The target was a cytoplasmic protein from Bacillaceae, or possibly one domain of it. Its binding site comprised several strands, an acidic loop, and a helix leading into the C-terminal tail.

Target sequence: MHKMENLLPIGSIVILEGGNIKLMIYGRKQILVTDDDRNGQLFDYLSAPYPEGYVSQEYTYVFNHENIAEVVFKGHIDSEEEEFQKVLQKTTAE

Starting minibinder, 65 residues: DEREFPGLRVRLKEWDGRWAILEIEFRGRIFKLPFPARSEEELEDLLDNLPEYARKYNFHFILGQ

All structures and effects on binding described here were predicted by computation, and none was measured.

In the starting design, the binder's fifth strand paired with the backbone of target I31 and V33, and its fourth strand with target T92 and E94. Binder W19, I21 and P34 rested on the target helix, where binder E14 formed a salt bridge with target K90. Each candidate was made from, and compared with, the best design so far, called the reference.

## Candidate 1

The I30→Y, K32→L and I62→W variant was predicted to leave the binder less able to bind. Binder I62 had lain against target Q30, L32 and L46, where tryptophan may have been too bulky, but no reliable pose emerged to show which replacement mattered.

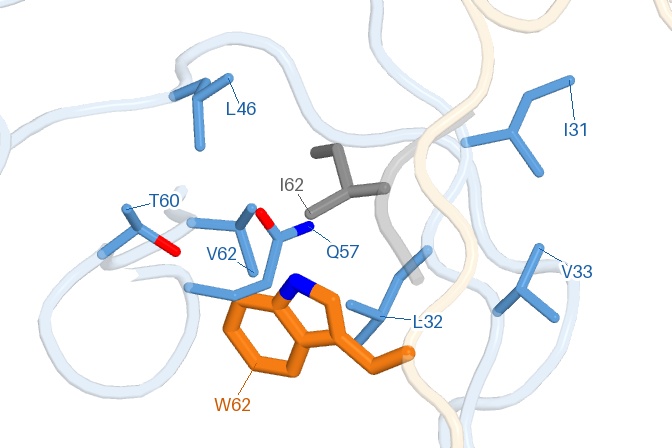
I62→W overlaid on the reference pose near target L32 and L46, with the old side chain gray, the new one orange and target residues blue. The close-ups each come from a single predicted structure, whose polar contacts are dashed; some don't hold up in repeat predictions, and the text doesn't count them.

## Candidate 2

With I62→K, L63→P and G64→S, recognition of the target was expected to improve. The pose shifted: K62 kept its backbone pairing with target V33, met target E58 and hydrogen-bonded to the backbone of target T60. P63 made little contact, S64 bonded to target T34 and D35, and binder N58 now paired with target I31. Lysine plausibly suited these acidic surroundings, although its contribution was not isolated. All three replacements were carried forward.

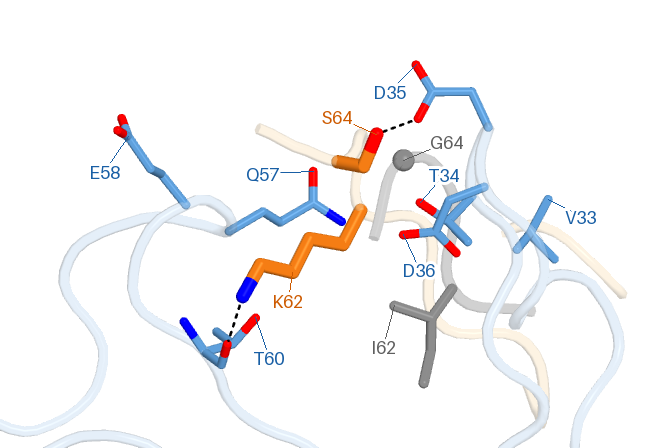
I62→K and G64→S near target D35, E58 and T60, with the old binder overlaid on the new pose.

## Candidate 3

A candidate bearing R29→E, F31→R and Q65→R was predicted to come out behind the reference. E29 lost the hydrogen bond to target G40, R31 exchanged target I31 and A93 for L42, and R65 remained peripheral. Backbone bonds to target T92 and E94 also disappeared, suggesting a loosened hold on the tail.

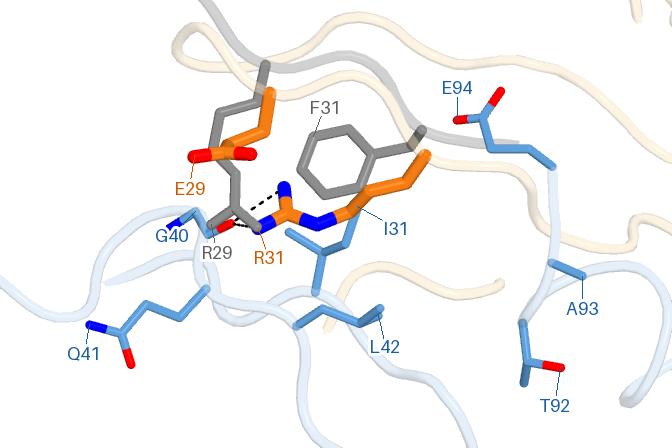
F31→R and R29→E near target I31, G40, L42 and A93.

## Candidate 4

Together, H60→L, K62→I and S64→L were computed to leave the binder much less able to bind. H60 and K62 had hydrogen-bonded to target T60, and S64 to target D35. Aliphatic side chains cannot make such bonds, which may explain why no dependable pose was found.

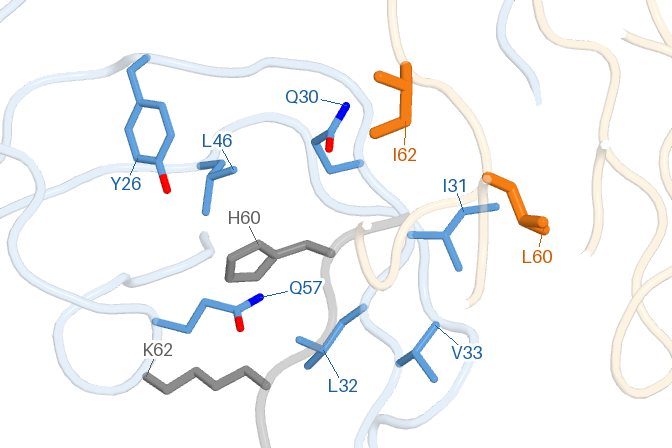
H60→L and K62→I overlaid on the reference pose near target Q30, L32 and L46.

## Candidate 5

With S64→E alone, recognition was predicted to improve. Serine's bonds to target T34 and D35 gave way to a glancing contact with T34. Elsewhere, binder R29 gained a salt bridge with target D37, R27 bonded to the backbone of target R38, and F26 met target N39. Since glutamate is an unlikely partner for an acidic loop, the benefit was probably indirect. This candidate became the reference.

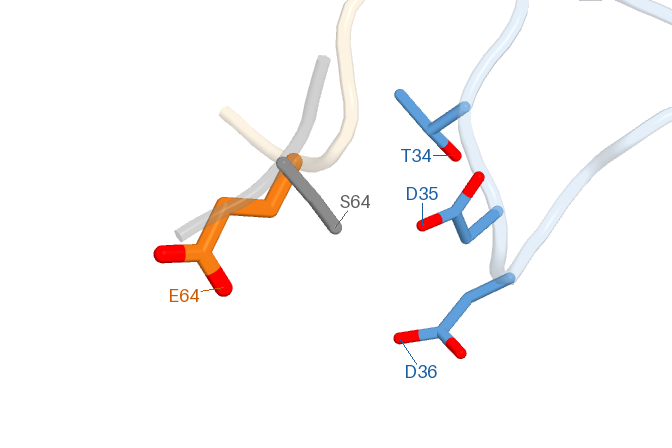
S64→E beside target T34, D35 and D36.

## Candidate 6

The K32→N candidate was expected to fall far behind the reference. Asparagine kept the backbone pairing with target T92 and added a side-chain hydrogen bond to it. However, the recently gained contacts with target D37, R38 and N39 were lost, perhaps outweighing the local gain.

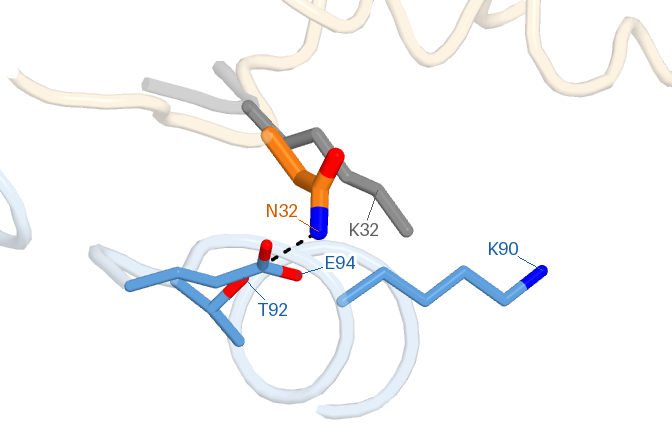
K32→N beside target K90, T92 and E94.

## Candidate 7

The P63→H variant was predicted to bind far less well. In the reference, proline formed a backbone hydrogen bond with target D35, which histidine only grazed. Binder Q65 also lost target L32 and V62. Proline's restricted backbone may have held the binder's end in position.

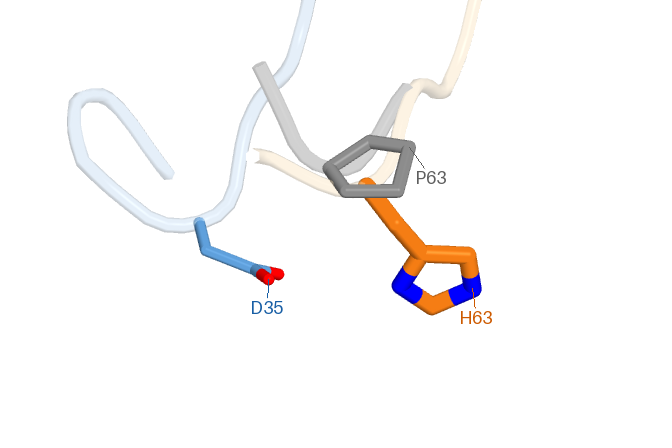
P63→H beside target D35.

## Candidate 8

With K32→N, F61→Y and E64→S, recognition was expected to deteriorate sharply. N32 added a bond to target T92, Y61 preserved phenylalanine's contacts, and S64 bonded to target D36. Yet binder K62 lost a hydrogen bond to target T60, and P63 its pairing with target D35, so the new bonds apparently failed to compensate.

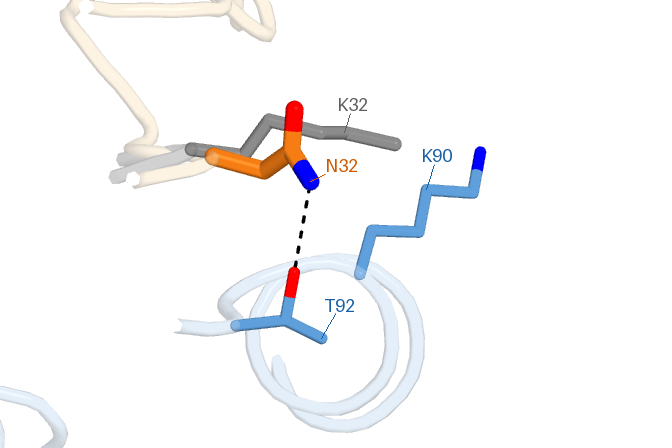
K32→N beside target K90 and T92.

## Candidate 9

The combination of W19→Y, I30→F and P63→S was predicted to trail the reference. Y19 still covered target F84 and V87, while F30 kept only its backbone bond to target E94. Like histidine, serine at binder position 63 lost the bond to target D35, consistent with a structural role for proline. The salt bridge to target D37 also went.

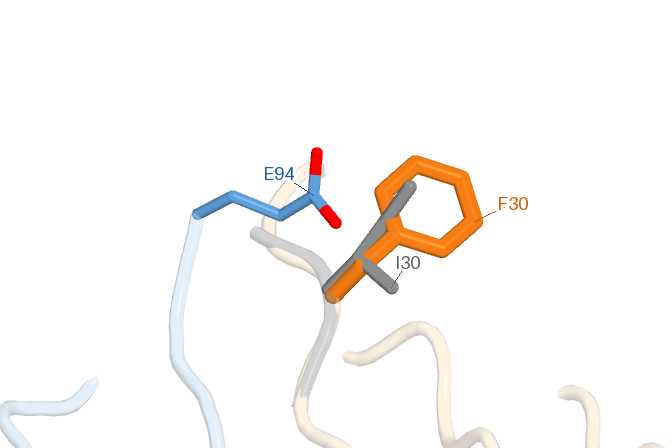
I30→F beside target E94.

## Candidate 10

The replacements K32→E, L33→F and K62→E left the modelled binder much less able to bind, with no trustworthy pose. L33 had touched target I31, and K62 had bonded to target Q57 and T60. Two charge reversals may have brought repulsion from an already acidic site.

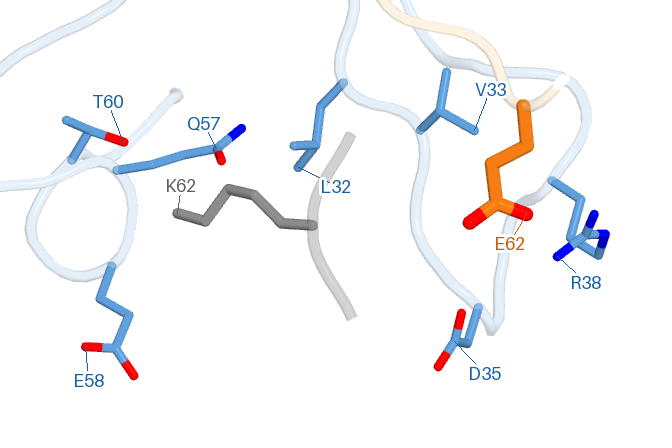
K62→E overlaid on the reference pose near target Q57, E58 and T60.

## Candidate 11

With I21→V, F61→M and P63→D, recognition was predicted to deteriorate greatly. The original residues had engaged target K90, V33 and D35, respectively, and the variant could not be placed reliably. Reduced packing and an aspartate facing the acidic loop were both possible causes.

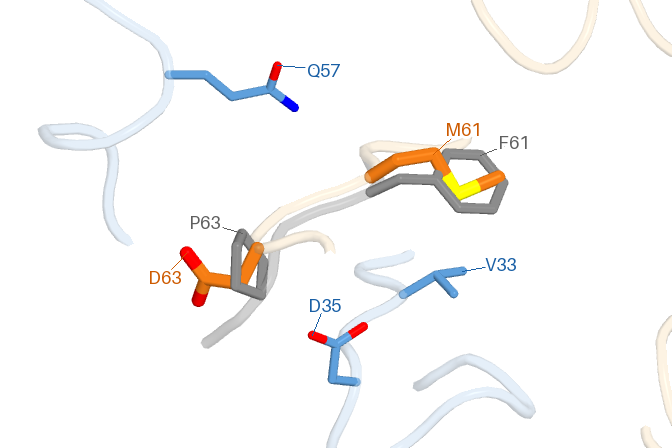
F61→M and P63→D near target V33, D35 and Q57.

## Candidate 12

The K32→L candidate was expected to finish well behind the reference. Leucine retained the backbone bond to target T92, but contacts with target Q30, G40 and V62 were lost elsewhere. A hydrophobic side chain may have suited this polar spot poorly, though the local contacts did not explain so large an effect.

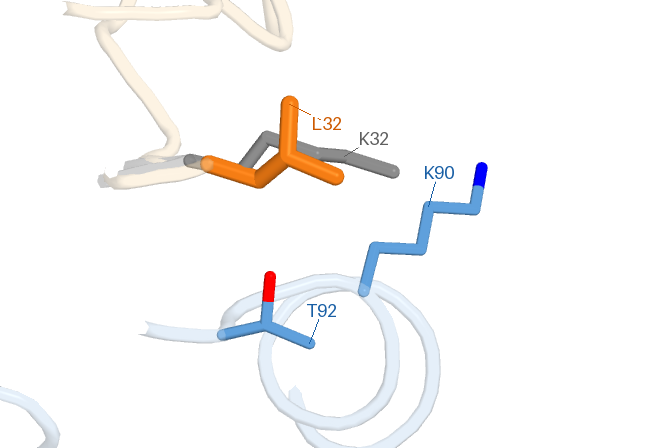
K32→L beside target K90 and T92.

## Candidate 13

The L33→N, N58→L and K62→S variant was computed to bind much more weakly. N33 traded packing against target I31 for a bond to the backbone of target K29. L58 gained packing against target I31 but lost the bond to target Q30, and the short S62 no longer reached target L32, Q57 or T60. Any of these losses could have contributed.

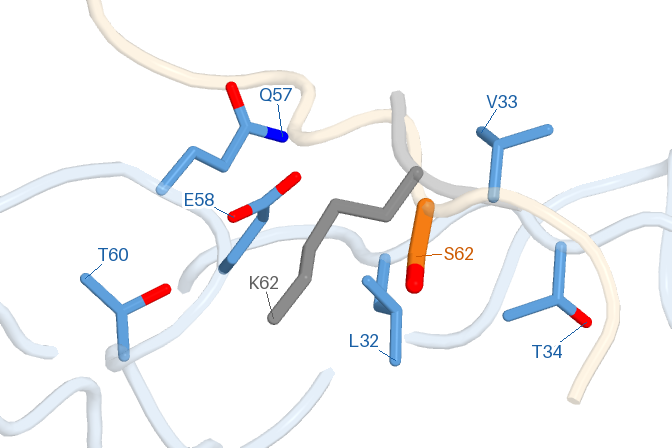
K62→S near target L32, V33, Q57 and T60.

## Candidate 14

With I21→L, E25→D and K32→N, recognition was expected to improve. L21 still lay against target K90, D25 stayed off the interface, and N32 added its bond to target T92. Unlike in candidate 6, the loop contacts survived, and binder R27 gained a backbone bond to target N39. Because K32→N alone had been unfavorable, one or both accompanying replacements presumably changed how it was accommodated. All three entered the reference.

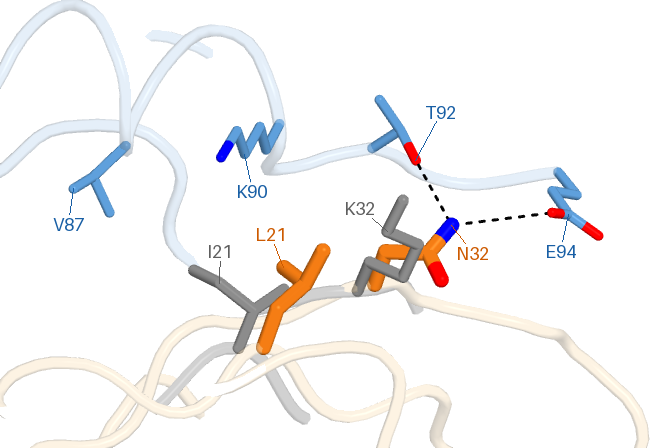
K32→N and I21→L near target V87, K90 and T92.

## Candidate 15

The R27→G candidate was predicted to come out far behind the reference, and it yielded no credible pose. Arginine had bonded to the backbone of target R38 and lain against target N39. Glycine removed that side chain and may also have made the binder's loop too flexible.

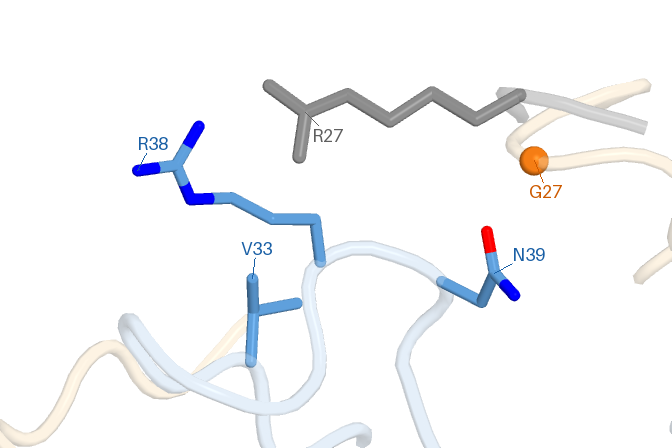
R27→G near target V33, R38 and N39.

## Candidate 16

The H60→F variant was predicted to leave the binder far less able to bind. Phenylalanine kept the strand pairing and packed more widely, reaching target L32, L46 and V62. However, the hydrogen bonds from binder H60 and N58 to target Q30 both vanished, suggesting that polar complementarity mattered more here than added hydrophobic contact.

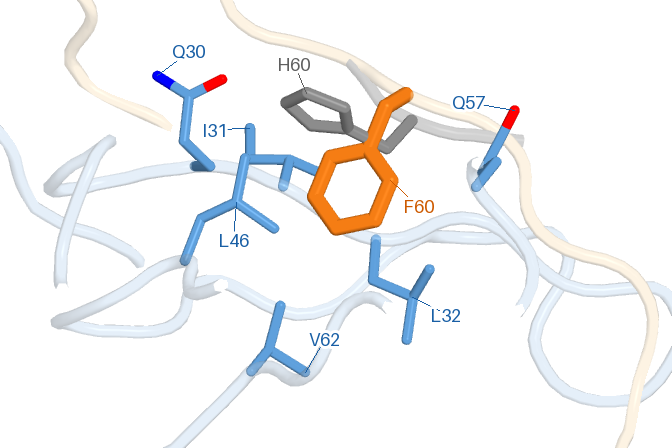
H60→F among target Q30, L32, L46 and V62.

## Candidate 17

With N32→W, recognition was expected to deteriorate markedly. Tryptophan kept the backbone pairing with target T92 but merely leaned on that residue where asparagine's side chain had hydrogen-bonded to it. Bulk appeared to be a poor substitute for that bond.

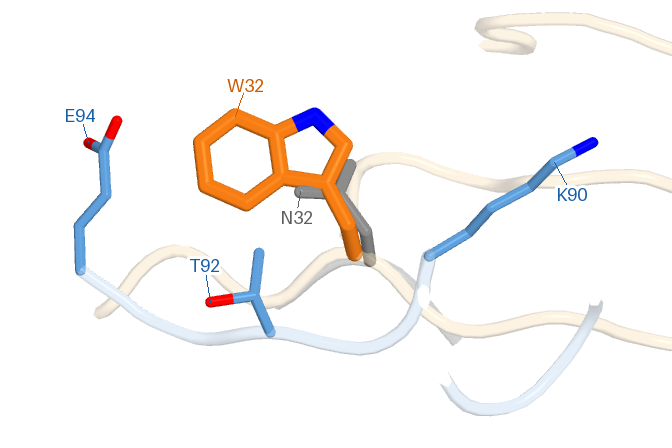
N32→W beside target K90, T92 and E94.

## Candidate 18

The N32→K reversion was predicted to land far behind the reference. The side-chain bond to target T92 disappeared, as did the contact of binder P34 with target T91. Asparagine was thus preferred alongside L21 and D25, whereas lysine had been preferred alongside I21 and E25, a dependence the contacts did not fully explain.

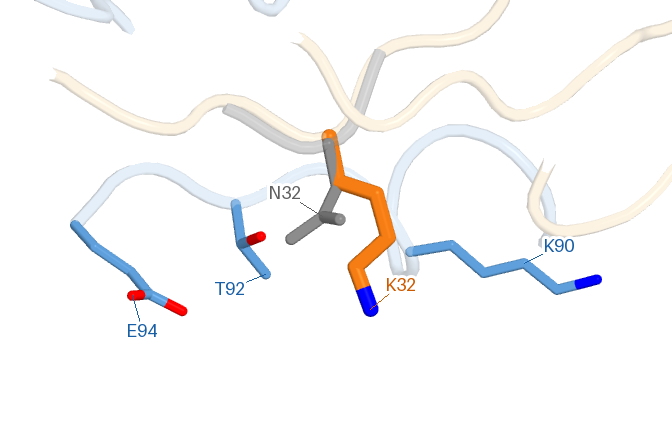
N32→K beside target K90, T92 and E94.

## What the predictions favored

Candidate 14 was the best design overall, with a confidently modelled interface and far better predicted binding than the start. It carried I21→L, E25→D, K32→N, I62→K, L63→P and G64→E.

Final sequence: DEREFPGLRVRLKEWDGRWALLEIDFRGRIFNLPFPARSEEELEDLLDNLPEYARKYNFHFKPEQ

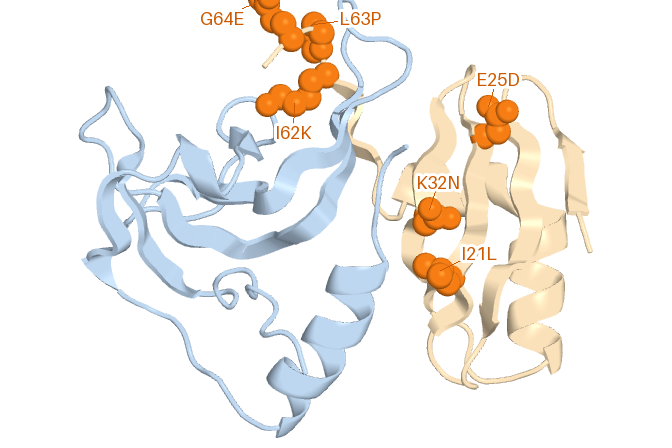
The final complex, with the target pale blue, the binder pale orange and side chains differing from the start as orange spheres.

The predictions favored a binder that paired its backbone with both the target strand at I31 and V33 and the target tail at T92 and E94, reinforced by polar side chains. Histidine at binder position 60 bonded to target Q30, and a long, positive lysine at 62 reached target Q57 and T60. Asparagine at 32 bonded to target T92, but was favored only in the company of binder L21 and D25.

The target's acidic loop was best held by binder arginines at 27 and 29 and a rigid proline at 63, with glutamate at 64 apparently helping indirectly. Hydrophobic binder residues covered the rest, although none of these was varied alone: F26, F31, L33, F59 and F61 around target I31 and V33, and W19, L21 and P34 along the helix.

The predictions disfavored hydrophobic replacements at binder positions 32 and 60, glycine at 27, and loss of the proline at 63. Every combination that removed binder K62 also fared much worse. Added local contact was generally a poor bargain when it cost hydrogen bonds elsewhere in the interface.